The starting design is a nanobody (VHH) for which no reliable pose emerges on its target, a response regulator from Spirulina (possibly a single domain of it). All structures and outcomes here are computed, and none is measured in the laboratory.

Target sequence: MTHILVVEDSRTQRHLIARWLVKKNFQVTTVRDGLEALKQIRKQPPDIVLLDVVMPHMNGYEICRFLKSNRRTEQIRVILCSTKSTQIDRYWGLKQGADAYLCKPFKSKELLQTILRLVPPPTAT

Starting design: QVQLVESGGGLVQAGGSLRLSCAASRRGILFSEMAWFRQAPGKEREFVAKIEGLDDDTTYGDSVKGRFTISRDNAEYLVYLQMDSLKPEDTAVYYCAARRHSRRGTGPELYDYWGQGTQVTVSS

Predicted complex (target, then binder):
């Protein structure tokens, strides 16, 4: 079962995204900021991190770069999310090693398609 | 553009303890790996300790194992070196070093960011 860590400060958005992903049979863990995300990743590394770019204390670009620069976490797929929608913002995110960039607001279908592109289809059990 | 700043150096008697700190000049930067080096007069720069990765994996030079402890606080962007059971041969300028990507090895050429150093003097 694919495990997705959702890093989102907005409680409403965190809840909504988690419901979308649980309905699609993903294991979902949610945290509200980057420091909590690092603690959670240390405890139980996910397959995918859905990571808000703009957060207090530590932005999503820096967290993405940190994960991709460490041997134990570099395999984790990172999807950056931001209301910053310019081609420059997207380029910078991908330069930090992100596997995808989603502009907010995004639909549940767009999120799901991005996730499925980054992970193999689930194996039959 | 990012500068490391050491603090906590000073004079201490043999057998005493000292704690060094290293801070980045800007917040919001995570280093994959941070290290302490030292250089005594007339000697080459010597690896002391490093801390790396999400799990804070540590490596120590043979001359300091069991006496020194490296740690860091990623929330405050700080790295520490706790030095216990200090000996006169620990007298040196201590340098903080960092890199944004992990690499194997402990040579000083592997580090991209350096502090100015802080003097530690251990008297008998």
């Amino acid at each position: 079962m694919t495990h997705i860590l959702v890093v989102e400060d907005s409680r409403t958005q965190r809840h909504l995204i988690a419901r979308w992903l649980v309905k699609k049979n993903f294991q979902v863990t949610t945290v509200r900021d980057g420091l909590e995300a690092l603690k959670q990743i240390r405890k139980q590394p996910p397959d995918i991190v859905l990571l808000d770019v703009v957060m207090p204390h530590m932005n999503g670009y820096e967290i993405c770069r940190f994960l991709k620069s460490n041997r134990r976490t570099e395999q984790i797929r990172v999807i950056l999310c931001s209301t910053k929608s310019t081609q420059i913002d997207r380029y910078w995110g991908l330069k930090q090693g992100a596997d995808a960039y989603l502009c907010k607001p995004f639909k549940s279908k767009e999120l799901l398609q991005t996730i499925l592109r980054l992970v193999p289809p689930p194996t039959a059990t | 553009q990012v500068q490391l700043v050491e603090s906590g150096g000073g004079l201490v008697q043999a057998g005493g303890s000292l704690r060094l700190s290293c801070a980045a000049s800007r917040r919001g930067i995570l280093f994959s790996e941070m290290a302490w080096f030292r250089q005594a007069p007339g000697k080459e720069r010597e690896f002391v300790a490093k801390i790396e990765g999400l799990d804070d994996d540590t490596t120590y030079g043979d001359s300091v194992k069991g006496r020194f402890t490296i740690s860091r606080d990623n929330a405050e962007y700080l790295v520490y070196l706790q030095m216990d059971s200090l000996k006169p041969e620990d007298t040196a300028v201590y340098y903080c070093a960092a890199r944004r990507h992990s690499r194997r090895g402990t040579g000083p050429e592997l580090y991209d960011y350096w502090g100015q150093g802080t003097q530690v003097t251990v008297s008998s």

Residues are numbered sequentially along each chain, not by an antibody scheme. Mutations are always in the binder, and each candidate is built on, and compared with, the best design so far.

## Candidate 1

S32D, in CDR1, is disfavored by the calculation. A small hydroxyl gives way to a carboxylate, but neither version has a dependable pose, so contacts cannot explain the result.

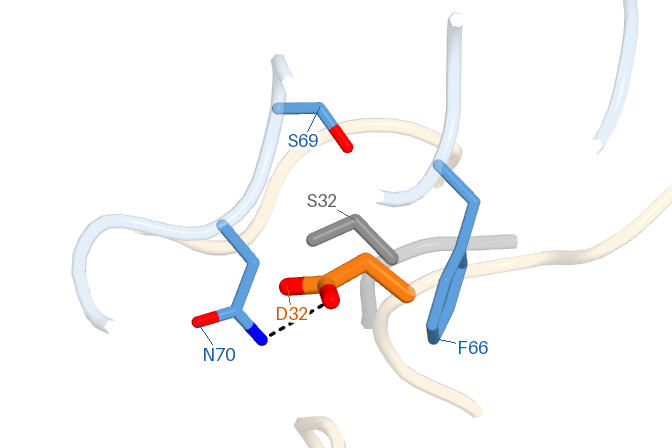
S32D with target F66, S69 and N70; the old side chain is gray, the new one orange and target residues blue. In every panel, a dashed line is a polar contact in that particular model; some don't hold up in repeat predictions, and the text doesn't count them.

## Candidate 2

L30E, also in CDR1, gives a poorer predicted binder. The pose remains uncertain, although losing a hydrophobic side chain is a plausible cost. The starting design is retained.

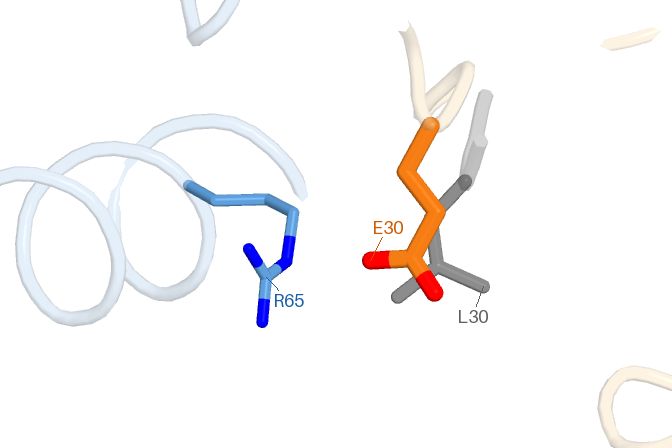
L30E near target R65, with the old binder laid onto the new pose.

## Candidate 3

D55E, in CDR2, is favored and becomes the best design so far. A defined pose now appears, with E55 against target R72. Glutamate keeps the negative charge and adds a methylene, which may help it reach this arginine.

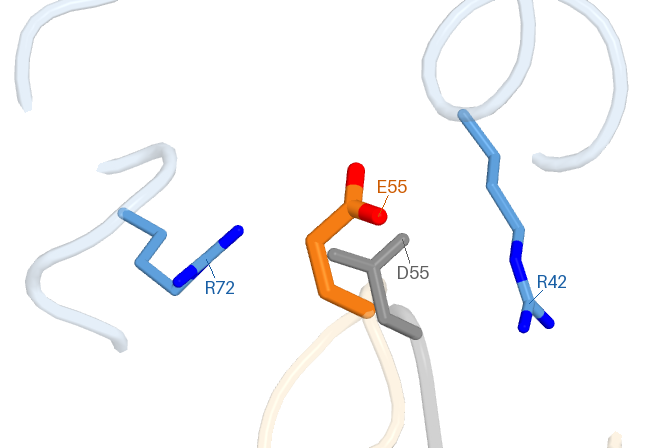
D55E with target R42 and R72.

## Candidate 4

L30M+F31A+S32E+R104F is strongly disfavored. Beforehand, binder L30 lies against target M58 and F66, F31 grazes target F66, S32 hydrogen-bonds to the backbone of target S69, and R104 sits near target R71. Afterwards no reliable pose remains, and the loss cannot be assigned to any one mutation.

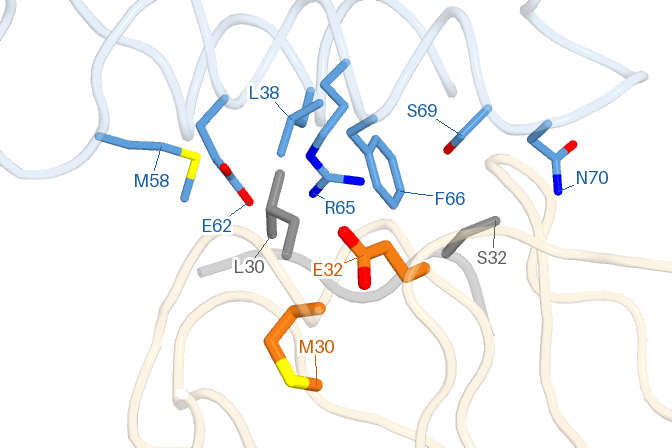
L30M and S32E laid onto the earlier pose, with target M58, F66 and S69.

## Candidate 5

S32N+R100L+H101K yields a better predicted binder, and all three mutations are carried forward. Where S32 bonds to the backbone of target S69, N32 nestles among target F66, S69 and N70, hydrogen-bonding to N70 and the F66 backbone. An amide, both donor and acceptor, seems well suited to this spot.

In CDR3, R100L gives up a salt bridge to target E62 and contact with the like-charged target R65, but keeps a backbone hydrogen bond to target S69. K101 rests on that serine as the histidine did. Binder Y77 gains a hydrogen bond to target E62, while the L30 backbone loses its own. The share of each mutation is unresolved.

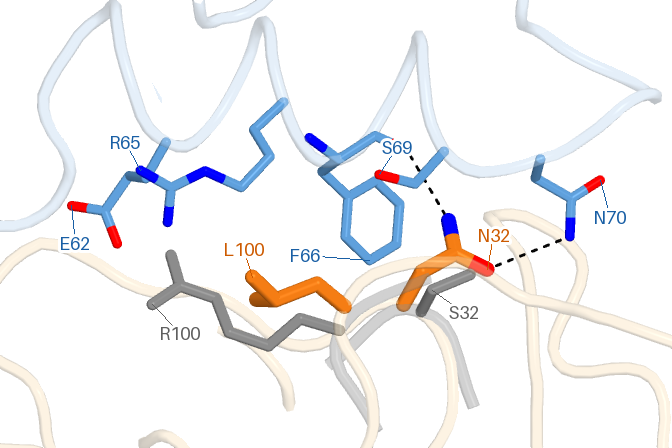
S32N and R100L with target E62, R65, F66, S69 and N70.

## Candidate 6

The calculation strongly disfavors E52H+G53N+D56E. The original CDR2 residues make only light contact, E52 with target N70, G53 with target F66 and N70, and D56 with target R42, yet the pose becomes uncertain once they change. Altered loop shape or charge may be responsible.

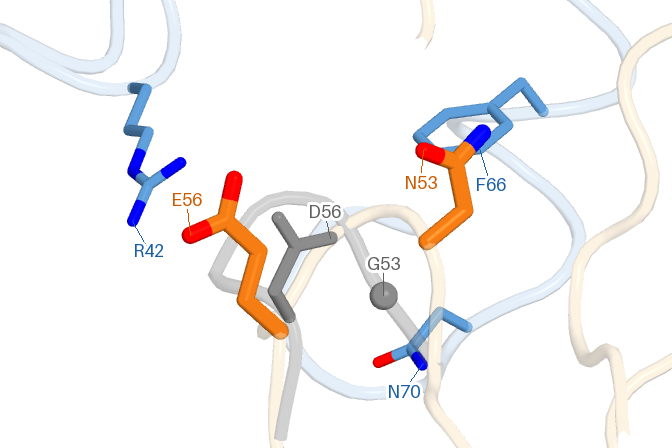
G53N and D56E laid onto the earlier pose, with target R42, F66 and N70.

## Candidate 7

L54F makes a much poorer predicted binder. This CDR2 leucine fits among target L38, I41, R42, F66 and T73, a largely hydrophobic patch. With phenylalanine the binder has no dependable placement, suggesting that the ring does not fit the loop's present arrangement.

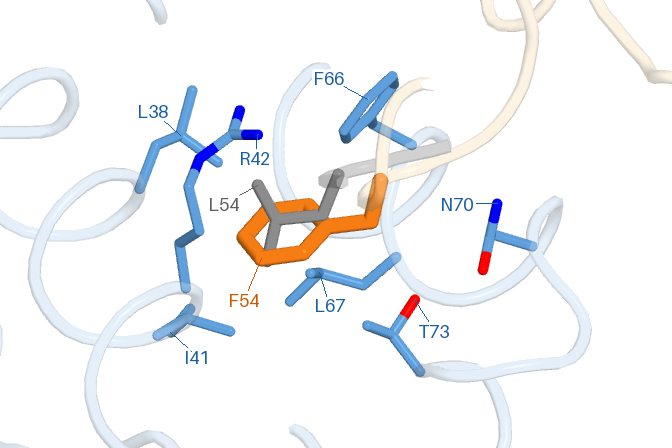
L54F with target L38, I41, R42, F66 and T73.

## Candidate 8

G53W is also strongly disfavored. Glycine only brushes target F66 and N70, whereas tryptophan lies against target L38, R42 and F66. The pose shifts, and binder L30 gains contacts, but L54 leaves target L38 and N32 loses its bond to the target F66 backbone. The indole may be competing with L54 for the same patch.

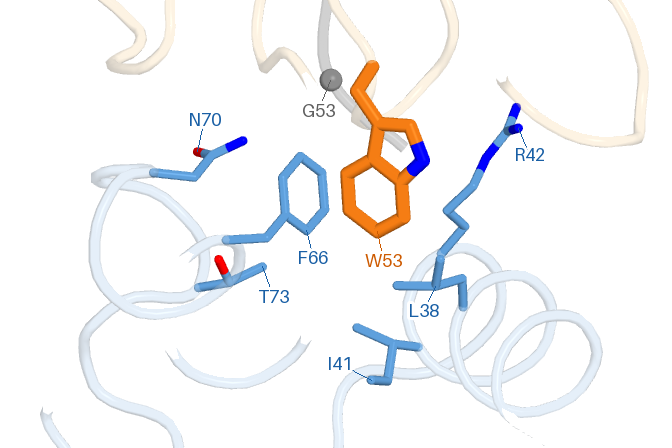
G53W with target L38, R42 and F66, the old binder laid onto the new pose.

## Candidate 9

G28S+L30D+N32R gives a far poorer predicted binder. G28 only skims target E62, but the other mutations put charges where L30 covers target M58 and F66 and where N32 hydrogen-bonds to target F66 and N70. Either could explain why no reliable pose survives, though neither is isolated.

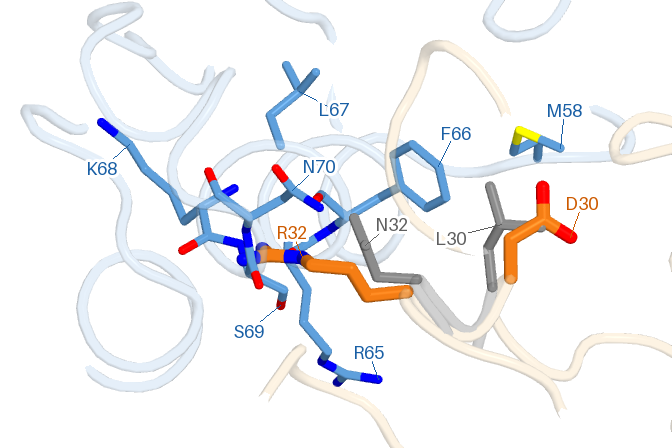
N32R and L30D laid onto the earlier pose, with target M58, F66 and N70.

## Candidate 10

G28D+G53W+L54F+R99A is strongly favored and becomes the best design so far. In a shifted pose, W53 covers target L38, R42 and F66, and its backbone hydrogen-bonds to that arginine. F54 leaves much of the leucine's old site and lies against target R42, P45, R72 and T73, where proline and arginine offer good surfaces for an aromatic ring.

Binder L30 gains contact with target L38 and E62, while N32, A75 and Y77 lose interactions with target S69, L35 and E62, respectively. D28 only grazes target H57 and E62, and position 99 makes no steady contact before or after.

G53W and L54F are each strongly disfavored alone, so they may cooperate, with tryptophan taking the hydrophobic patch as phenylalanine moves aside. Contributions from G28D and R99A cannot be excluded.

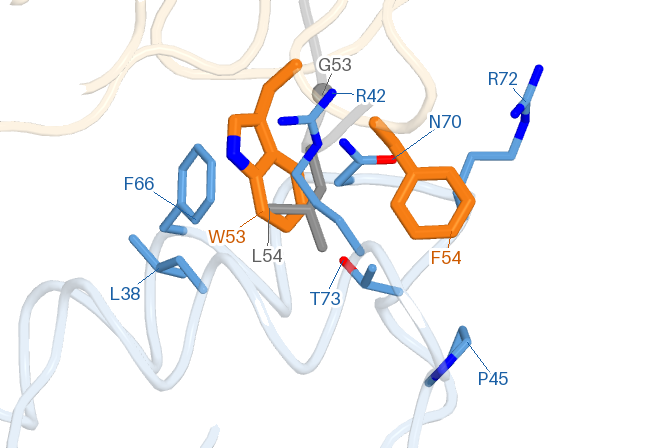
L54F and G53W with target L38, R42, P45, F66, R72 and T73.

## Candidate 11

D28G+L30W+R103Y+R104T is a much poorer predicted binder. W30 keeps target L38 and F66 and reaches L35, but lacks the leucine's packing against target M58, E62 and I63. Position 28 stays peripheral. Y103 gains a backbone hydrogen bond to target R71, and T104 rests against that residue. The changed fit at position 30 is a plausible but unproven cause.

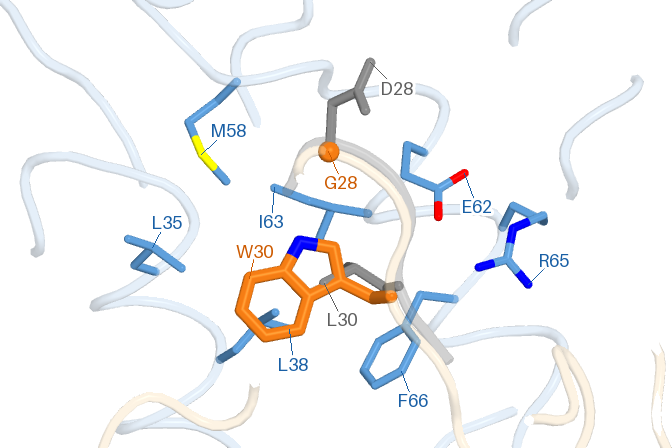
L30W and D28G with target L35, L38, M58, E62, I63 and F66.

## Candidate 12

F31K is strongly disfavored by the calculation. Both side chains scarcely reach target F66, but neighboring binder L30 loses its hold on target E62 and I63. Phenylalanine may therefore support the CDR1 shape that presents L30.

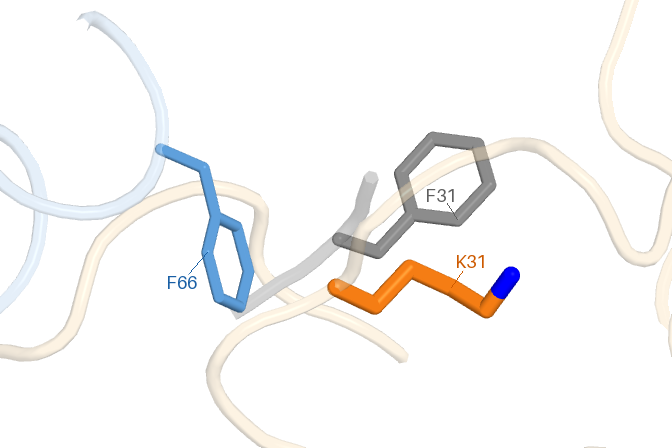
F31K with target F66.

## Candidate 13

R104D leaves the prediction essentially unchanged and is not kept. A like-charge pairing with target R71 becomes a salt bridge, and binder S102 gains hydrogen bonds to target N70 and the R71 backbone. The contacts do not explain the lack of benefit, although surface salt bridges often contribute little in water.

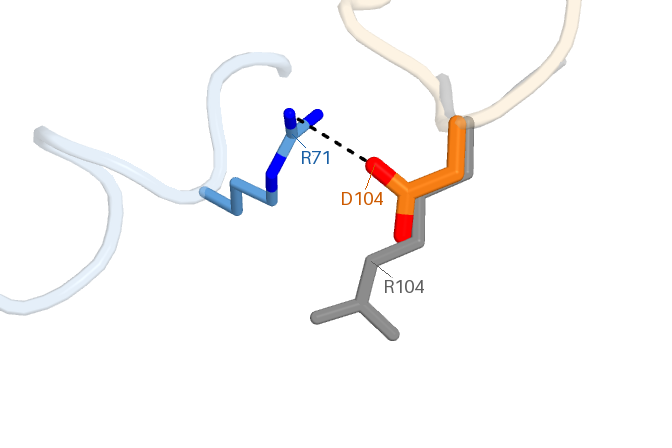
R104D with target R71.

## Candidate 14

With I29N, the design is a far poorer predicted binder. A glancing contact with target E62 disappears, and binder K101 comes away from target S69. These losses seem small for the effect, so isoleucine may mainly stabilize the binder's own loop.

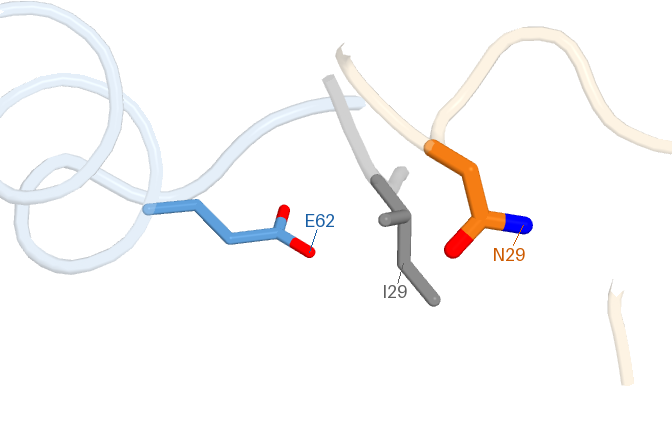
I29N with target E62.

## Candidate 15

S102I, in CDR3, is disfavored. Both residues lie against target N70 and form a backbone-to-backbone hydrogen bond with target S69, and binder F54 even gains a backbone bond to target R42. The contacts leave this result unexplained.

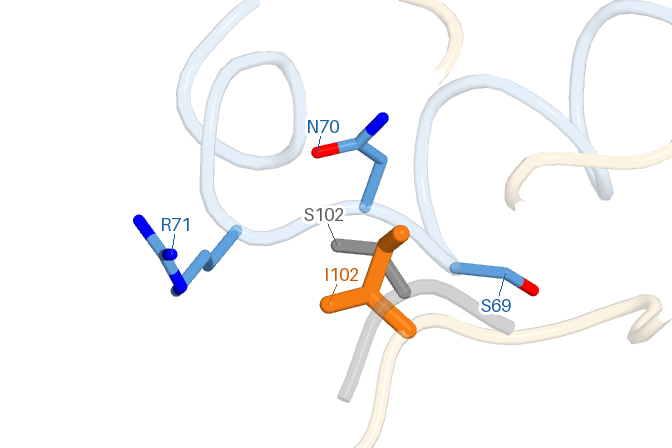
S102I with target S69, N70 and R71.

## Candidate 16

The calculation strongly disfavors W53M. Methionine keeps none of the tryptophan's steady contacts with target L38, R42 and F66. Binder F54 trades target P45 for I41 and F66, and E52 gains a hydrogen bond to target N70. The broad indole appears to supply a fit that a flexible chain cannot.

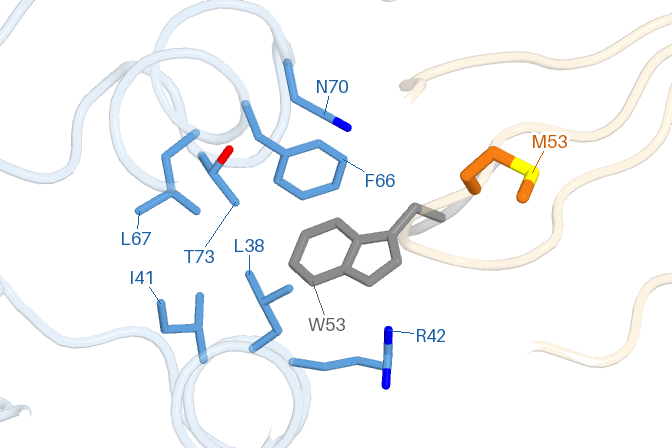
W53M with target L38, I41, R42 and F66.

## Candidate 17

D28N+W53Y+R104Y produces a much poorer predicted binder. Y53 still meets target L38 and F66 and keeps its backbone bond to target R42, but no longer packs against that arginine. Binder L30 loses packing with target E62 and I63, and F54 with target P45. N28 remains marginal, Y104 rests on target R71, and E52 gains a salt bridge to target R72. The smaller ring may underfill the site, although it is not tested alone.

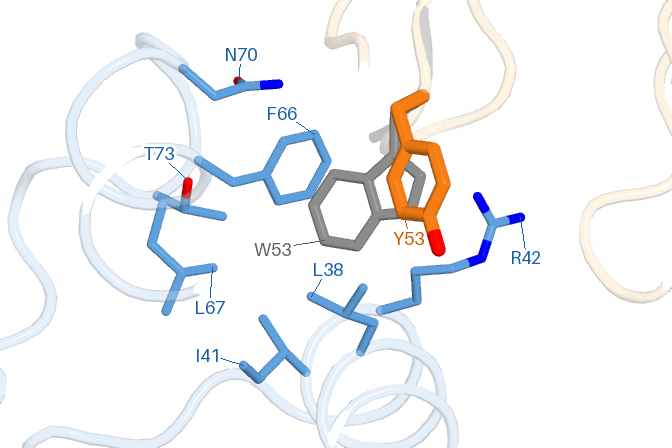
W53Y with target L38, R42 and F66.

## Candidate 18

N32A+F54L+L100Y is strongly disfavored. It removes the amide that bonds to target F66 and N70, takes away the ring lying on target P45 and R72, and enlarges the residue against target R65. No reliable pose remains, and the three effects cannot be separated.

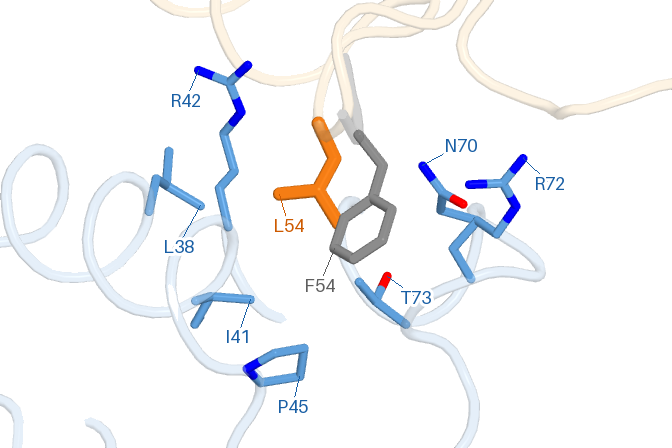
F54L laid onto the earlier pose, with target R42, P45, R72 and T73.

## The resulting design

The best design overall is candidate 10, a far better predicted binder than the start, with a confidently modelled interface. It carries G28D+S32N+G53W+L54F+D55E+R99A+R100L+H101K.

Final design: QVQLVESGGGLVQAGGSLRLSCAASRRDILFNEMAWFRQAPGKEREFVAKIEWFEDDTTYGDSVKGRFTISRDNAEYLVYLQMDSLKPEDTAVYYCAAALKSRRGTGPELYDYWGQGTQVTVSS

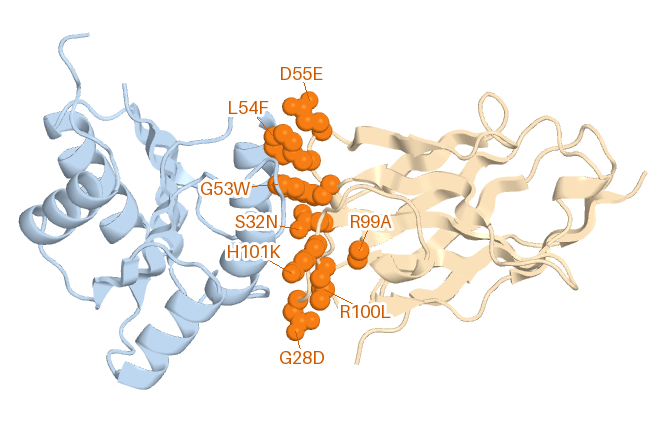
The final complex, with the target pale blue, the binder pale orange and side chains that differ from the start as orange spheres.

The predictions favor a binder that covers the hydrophobic helical surface around target F66. Leucine at binder position 30 spans target L38, M58, E62, I63 and F66. Tryptophan at 53 and phenylalanine at 54, favored only in a design carrying both, extend the cover across target R42 to P45, R72 and T73.

Polar contacts border this core. Binder N32 hydrogen-bonds to target F66 and N70, while binder D56 and D57 form salt bridges with target R42 and R72, respectively. CDR3 positions 100 to 102 lie along target R65, S69 and N70, with backbone hydrogen bonds from L100 and S102, and serine is preferred to isoleucine at 102.

The predictions argue against an acidic residue at binder position 30, methionine in place of W53, and polar replacements for I29 or F31, which seem to matter despite making little contact. Extra contacts with target R71 bring no predicted gain in any candidate that makes them, so the priority is to preserve the hydrophobic fit of CDR1 and CDR2.